Side-chain changes in a minibinder for N-acetylglutamate synthase

The target was a bacterial N-acetylglutamate synthase, possibly just one domain of it: MKYHHKQFRAVQNTKNGETSTDTVFTYYQHGKILTGDYSGGQILKGHLIGLVDENGQIDMRYHQINTKGELMTGTCFSKPEIMPNGKIRLHEIWEWTSGDRSKGTSILEEL

The starting binder was: NNNLFSPAENRRLYRLALRRLRRYMRRLARAARRSGGGPGVPSAAVRRRMRRIFLERARRALEEGDSRALLTLVRFASDQ

Co-folded model of the target and the binder:
């Protein structure tokens, strides 16, 4: 799975998450190392780093500053699905490692 | 929306999610054995963490009646 120079939009998240349909991610990939940045909605600036396995699954860590000025951190496992139009949908399970340390799910779709 | 289905339907989705997770975890473990634990597959520690997060989220989604979260978990653990 190749993520390099691909953009994604958050299309679903549980209520305890901070991403929304206004949040856009840009991914970069070098070998198994994924990096990315994102912003929009409740998120002023966010960054992630992760490891991509041979099936395109991602184990990532992220940190972000929200519009309330809070620094939030977490982990995310992301699993790709190829949609009928050939674009990638990411199914995600995530966990805050700051704040209330709650867990959630999200879906991203390639732009 | 998050409560798109009845409590009984959500319980069925929850059981399906658990079944899919067990199958998914077995598939990852087999791939790890075939690769000898190589870097192209998640380690045992990573797989345990993934399973823990999944199960905790699934339990909460069932308690909250969050049908959309249950569907996402089913798809996360699905083969395609």
């Amino acid at each position: 799975m190749k993520y390099h120079h691909k953009q994604f939009r958050a299309v679903q998240n549980t209520k305890n998450g901070e991403t929304s349909t206004d949040t856009v991610f840009t991914y970069y990939q070098h070998g198994k190392i994924l990096t990315g940045d994102y912003s929009g909605g409740q998120i002023l600036k966010g960054h992630l780093i992760g490891l991509v396995d041979e099936n395109g699954q991602i184990d990532m860590r992220y940190h972000q500053i929200n519009t309330k000025g809070e620094l939030m951190t977490g982990t995310c496992f992301s699993k790709p699905e190829i949609m009928p139009n050939g674009k990638i949908r990411l199914h995600e399970i995530w966990e805050w490692t700051s704040g209330d340390r709650s867990k959630g799910t999200s879906i991203l779709e390639e732009l | 929306n998050n409560n798109l289905f009845s409590p009984a339907e959500n319980r069925r989705l929850y059981r399906l999610a658990l079944r899919r997770l067990r199958r998914y975890m077995r598939r990852l473990a087999r791939a790890a054995r075939r690769s000898g634990g190589g870097p192209g597959v998640p380690s045992a520690a990573v797989r345990r963490r993934m399973r823990r997060i999944f199960l905790e989220r699934a339990r909460r989604a069932l308690e909250e009646g969050d049908s959309r979260a249950l569907l996402t978990l089913v798809r996360f653990a699905s083969d395609q």

All structures and binding effects described here were predicted by computer rather than measured in a laboratory.

The first candidate had alanine in place of Val46, a residue in the binder's second helix that rested against the target's Phe77. Predicted binding went up, making this the running best. Alanine only grazed target Asp59 and Phe77, while binder Pro39 gained contact with target Lys32. The smaller side chain may have let the binder settle more comfortably.

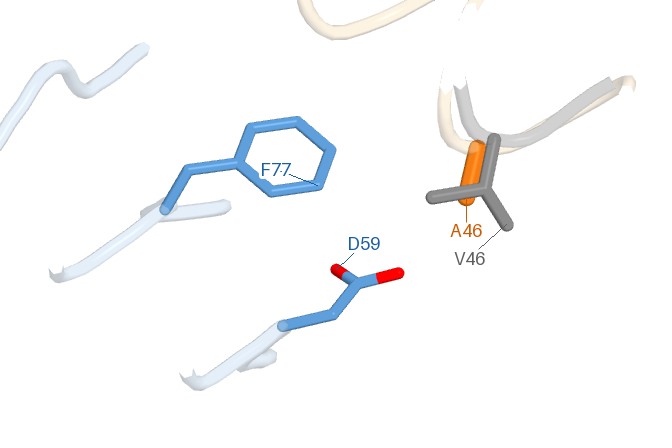
Alanine (orange) in place of binder Val46 (gray), with target Asp59 and Phe77 (blue). Only one of the repeated predictions is pictured each time, with dashes for its possible hydrogen bonds; the description keeps to bonds found in a majority of the models.

Next came alanine in place of the binder's Tyr24, in the first helix, which hydrogen-bonded to target Gln57 and lay against both it and Lys79. The binder was predicted to bind far worse, and tyrosine stayed. No reliable model of the complex emerged, but a plausible cause was that alanine's side chain could not supply the hydrogen bond.

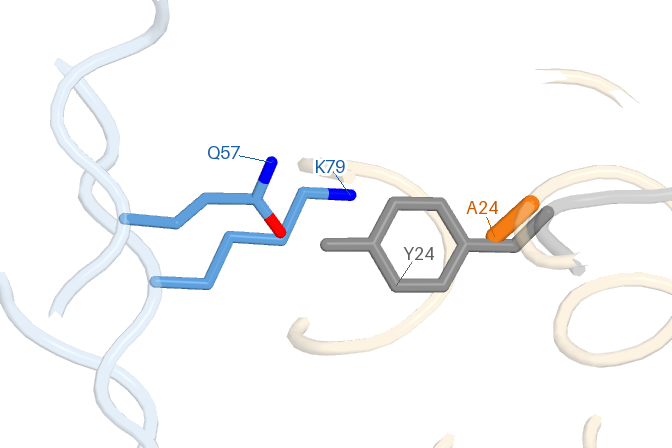
Alanine in place of binder Tyr24, overlaid on the earlier pose, with target Gln57 and Lys79.

One candidate combined glutamine in place of binder Arg57, which touched target Gly104 and Thr105, with alanine in place of third-helix Arg75, which touched target His91 and formed a salt bridge with Glu81. Introduced together, they improved predicted binding, and both joined the running best. The glutamine kept the old contacts and hydrogen-bonded to the backbone of target Lys103, while the alanine still met His91. The salt bridge seemed dispensable, though neither change could be credited alone.

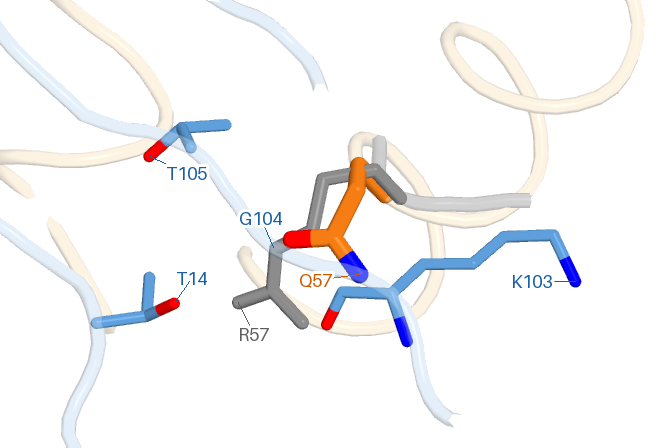
Glutamine in place of binder Arg57, with target Thr14, Lys103, Gly104 and Thr105.

Tryptophan in place of Met50 altered a second-helix binder residue that leaned on target Phe77. The computed consequence for complex formation was a large loss, so methionine remained. Tryptophan reached target Asp59 and Ile93 as well, but binder Arg49 and Ile53 came off Phe77, and binder Gly40 lost its backbone hydrogen bond to target Glu54. The bulky ring probably crowded out its neighbors.

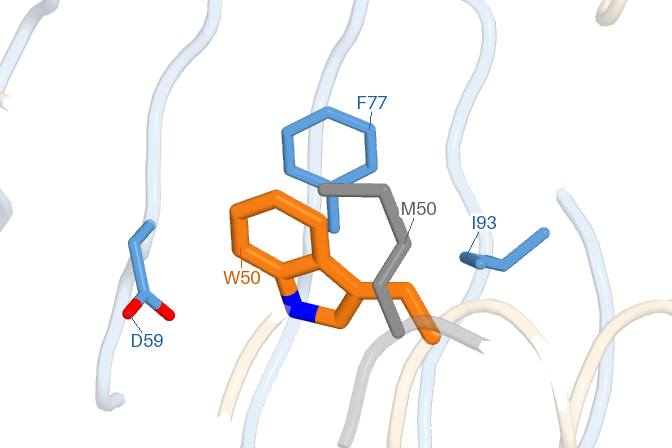
Tryptophan in place of binder Met50, with target Asp59, Phe77 and Ile93.

At the binder's tail, tryptophan went in place of Gln80, which only brushed target Pro80. The modelled binder appeared to bind less tightly, and the change was dropped. The ring lay against target Lys79 and Glu81, but binder Ile53 lost touch with target Phe77, suggesting that contact at the edge came at the center's expense.

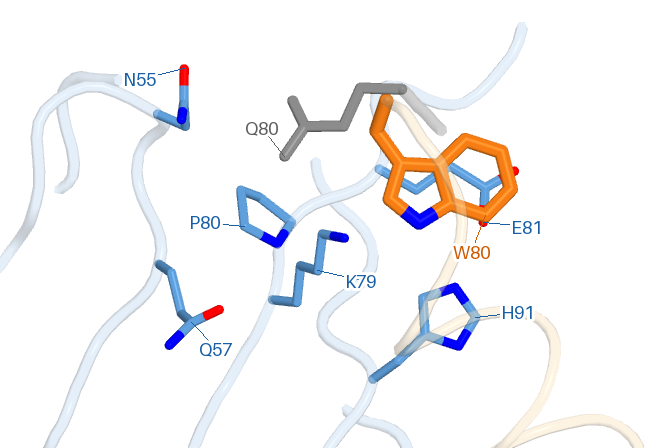
Tryptophan in place of binder Gln80, with target residues including Lys79, Pro80 and Glu81.

Another candidate paired glutamate in place of first-helix Ala31, which skimmed target Glu54, with tryptophan in place of third-helix Phe76, which nestled among target Phe77, Lys79, His91 and Ile93. In the prediction, the pair appeared to compromise binding severely, and neither was kept. Glutamate only grazed target Asn55. Tryptophan added hydrogen bonds to the backbones of target Phe77 and His91, while binder Gln57 left target Thr105. The ring may have been too large, although glutamate near an acidic target loop could also have hurt.

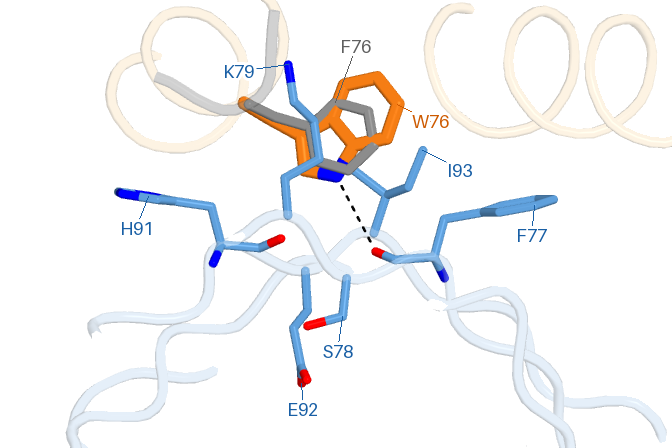
Tryptophan in place of binder Phe76, with target residues including Phe77, Lys79, His91 and Ile93.

Glutamate in place of binder Arg52, a second-helix residue salt-bridged to target Glu95 and close to Lys103, came with arginine in place of binder Ala75, which touched target His91. Predicted binding went down, leaving the running best as it was. The glutamate found no steady partner, and the arginine, still on His91, sat near the target's similarly charged Arg89. The lost attraction, the added repulsion or both could have been responsible.

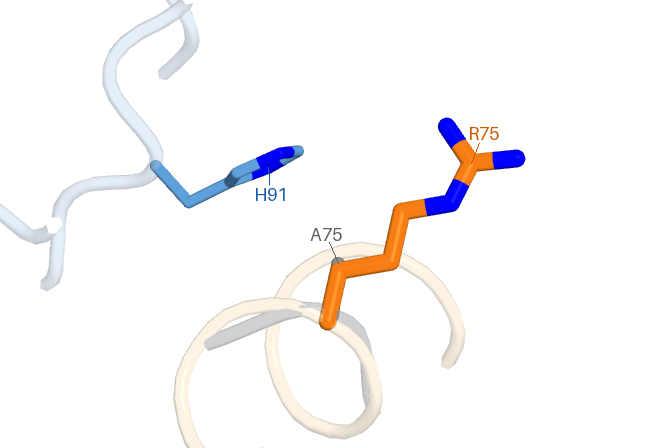
Arginine in place of binder Ala75, with target His91.

Serine in place of binder Gln57, which contacted target Lys103 through Thr105, was combined with tyrosine in place of third-helix Arg68, which met target Gln12. The binder was expected to bind about the same, and neither change was carried forward. Serine hydrogen-bonded to the backbone of target Gly104, and tyrosine stayed against Gln12, which gained a hydrogen bond from binder Asn2 and lost one from binder Thr72. These trades may have cancelled out.

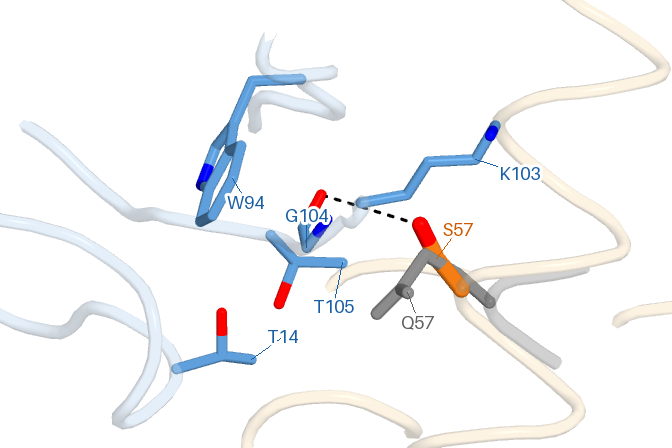
Serine in place of binder Gln57, with target residues including Lys103, Gly104 and Thr105.

Valine in place of Phe54 shrank a second-helix binder residue that had only glancing contact with target Ile93. Once introduced, it greatly impaired predicted binding and was discarded. Valine grazed Ile93 too, but binder Tyr24 slipped off target Lys79, and binder Phe76 off target His91. Phenylalanine perhaps braced the binder from within, positioning other side chains.

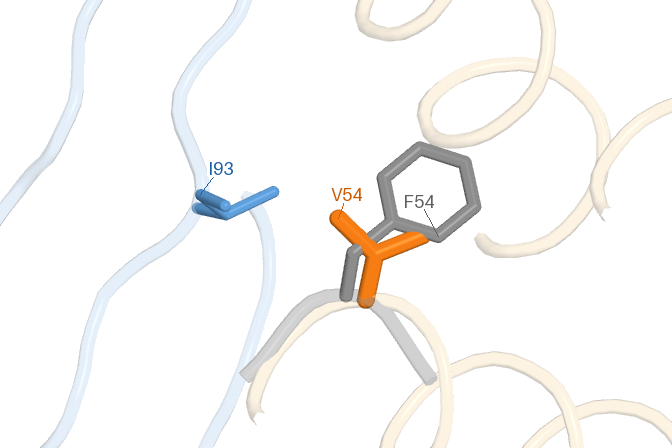
Valine in place of binder Phe54, with target Ile93.

The next change was tyrosine in place of binder Ala75, beside target His91. The predicted result for complex formation was a loss, so alanine stayed. Tyrosine also touched His91, and binder Thr72 joined it there. These contacts did not explain the decline, though the site may have had little room for bulk.

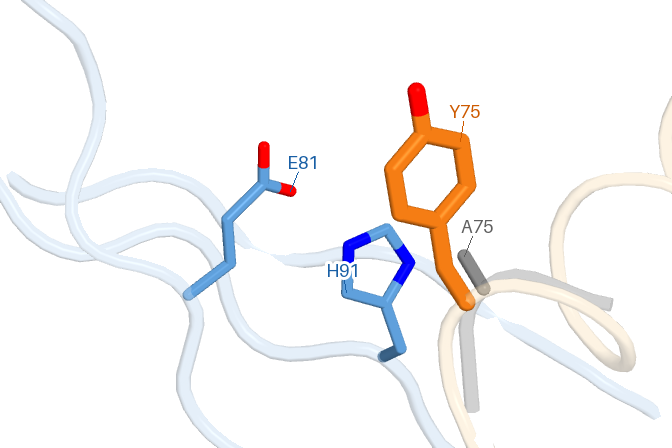
Tyrosine in place of binder Ala75, with target Glu81 and His91.

Methionine in place of binder Phe76 revisited the patch formed by target Phe77, Lys79, His91 and Ile93. With it, the binder appeared to bind far less tightly in the model, and phenylalanine was retained. Methionine reached the same residues, but binder Ile53 lost target Phe77, and binder Thr72 its hydrogen bond to target Gln12. A flexible chain probably filled this space less well than a flat, rigid ring.

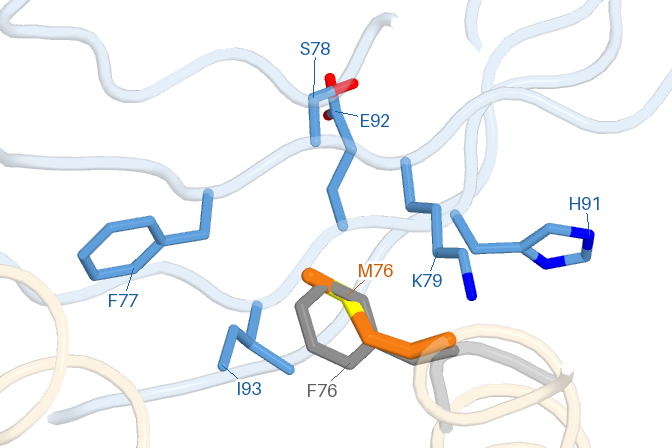
Methionine in place of binder Phe76, with target residues including Phe77, Lys79, His91 and Ile93.

Back at the binder's tail, tyrosine went in place of Gln80, with its faint contact to target Pro80. This appeared to weaken computed binding, and the running best stood. Tyrosine rested on target Glu81, while binder Gln57 parted from target Thr105. As with tryptophan, a terminal ring may have tugged the interface out of alignment.

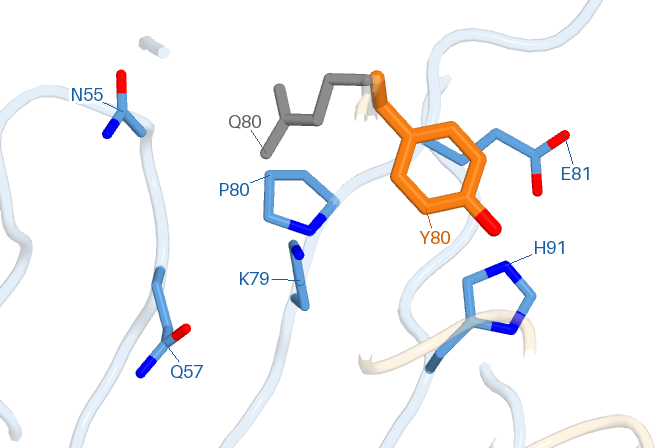
Tyrosine in place of binder Gln80, with target residues including Lys79, Pro80 and Glu81.

Then came tyrosine in place of the binder's Arg49, a second-helix residue that formed a salt bridge with target Asp59, lay on Phe77 and sat near the positively charged Arg61. Predicted binding fell sharply, and arginine was kept. The complex could not be modelled with confidence, so the new contacts were unknown, but losing the charge pairing with Asp59 was a likely cause.

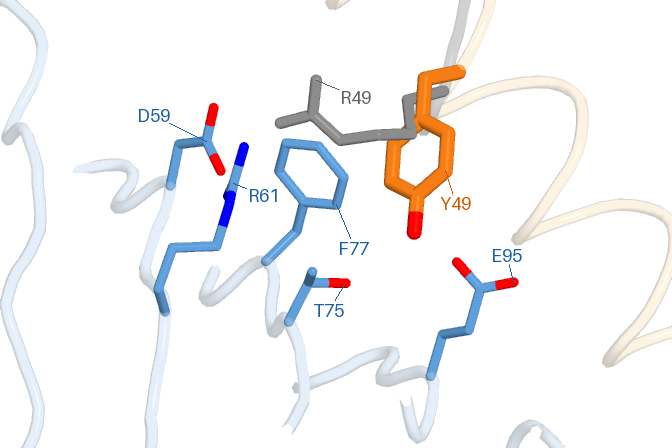
Tyrosine in place of binder Arg49, overlaid on the earlier pose, with target residues including Asp59, Arg61 and Phe77.

Methionine in place of Ile53 changed a second-helix binder residue bedded against target Phe77, Ile93, Glu95 and Lys103. By the prediction, this binder plausibly bound about as well, and isoleucine stayed. Methionine exchanged target Lys103 for Trp94 and held the other contacts, suggesting that a similarly sized hydrophobic chain could do the same job.

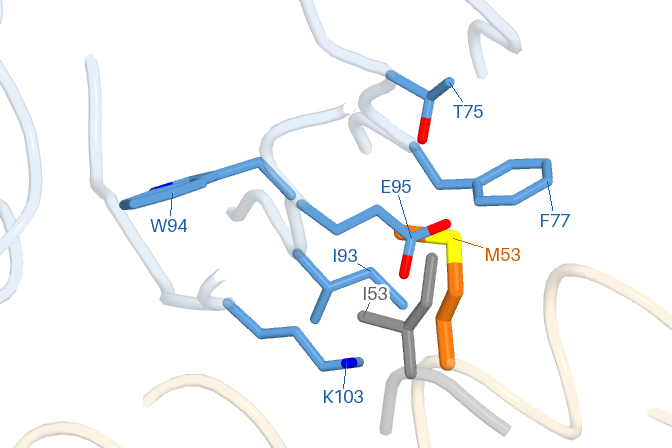
Methionine in place of binder Ile53, with target residues including Phe77, Ile93, Trp94 and Glu95.

Another candidate had lysine in place of binder Tyr24, the ring that touched target Gln57 and Lys79 and hydrogen-bonded to the former. In this binder, lysine improved predicted binding and entered the running best. It kept the hydrogen bond without the ring's packing, while binder Phe76 gained contact with target Ser78 and lost a backbone hydrogen bond to Lys79. Taken with the alanine result, this suggested that polar reach mattered more here than an aromatic ring.

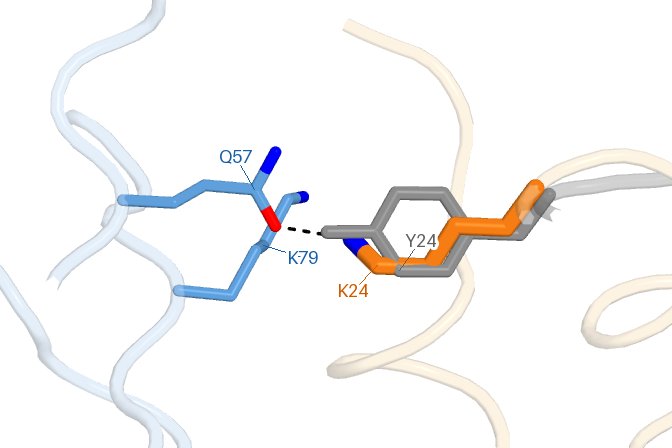
Lysine in place of binder Tyr24, with target Gln57 and Lys79.

Phenylalanine went in place of binder Met50, which still leaned on target Phe77. The modelled effect on complex formation was a large loss, and the change was set aside. The ring added contact with target Ile93, but binder Ile53 lost target Lys103, and binder Gln57 switched hydrogen-bond partners. Like tryptophan, it was probably too bulky and stiff for the space.

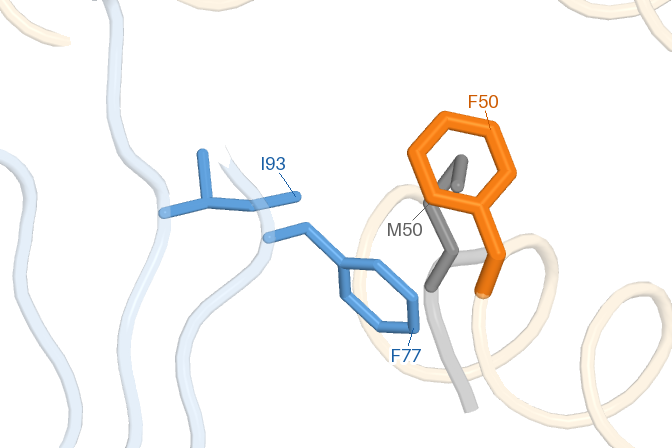
Phenylalanine in place of binder Met50, with target Phe77 and Ile93.

Alanine in place of the binder's Gln57 shortened a second-helix side chain that lay along target Lys103, Gly104 and Thr105 and hydrogen-bonded to the Lys103 backbone. It appeared to boost predicted binding and was kept. Alanine touched only Gly104, but binder Ile53 reached target Trp94, binder Arg60 met target Asn16, and the backbone of binder Ala75 hydrogen-bonded to target Lys79. A small residue may have let the helix sit closer to the target's strand.

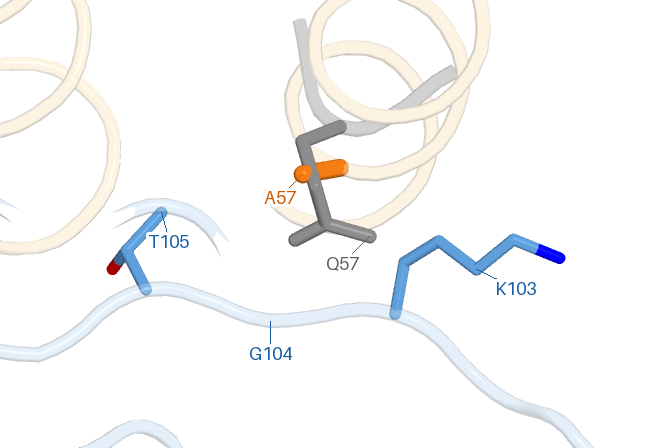
Alanine in place of binder Gln57, with target Lys103, Gly104 and Thr105.

That candidate was the best overall. Carrying Lys24, Ala46, Ala57 and Ala75, it had a confidently modelled interface and was predicted to bind far better than the starting binder.

Its sequence was: NNNLFSPAENRRLYRLALRRLRRKMRRLARAARRSGGGPGVPSAAARRRMRRIFLEAARRALEEGDSRALLTLVAFASDQ

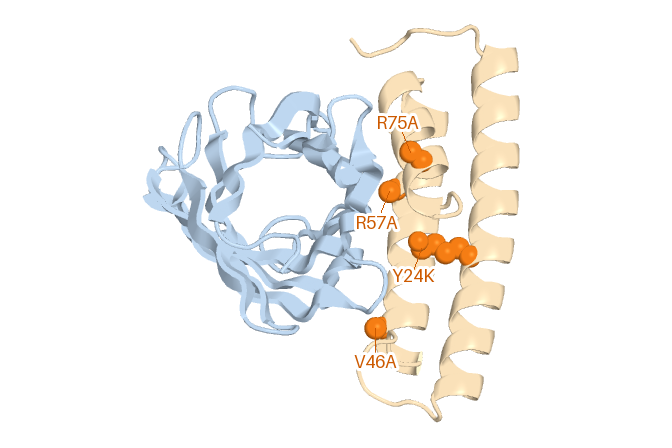
The whole final complex, with the target pale blue, the binder pale orange and side chains that differ from the start as orange spheres.

The predictions favored a closely fitted hydrophobic center over the target's Phe77 and Ile93. On the binder, that meant flexible methionine at 50, isoleucine or methionine at 53, and phenylalanine at 54 and 76. Around it, they favored long polar side chains, with binder Arg49 pairing with target Asp59 and binder Lys24 reaching target Gln57. The salt bridge from binder Arg52 to target Glu95 also seemed worth keeping, though it was never tested alone.

Elsewhere the predictions favored small residues, with alanine at binder positions 46, 57 and, less certainly, 75. They argued against aromatic rings at 49, 50, 75 and 80, and against trimming 24 to alanine or 54 to valine. A side chain that touched more of this target often fared worse when its neighbors lost their own contacts.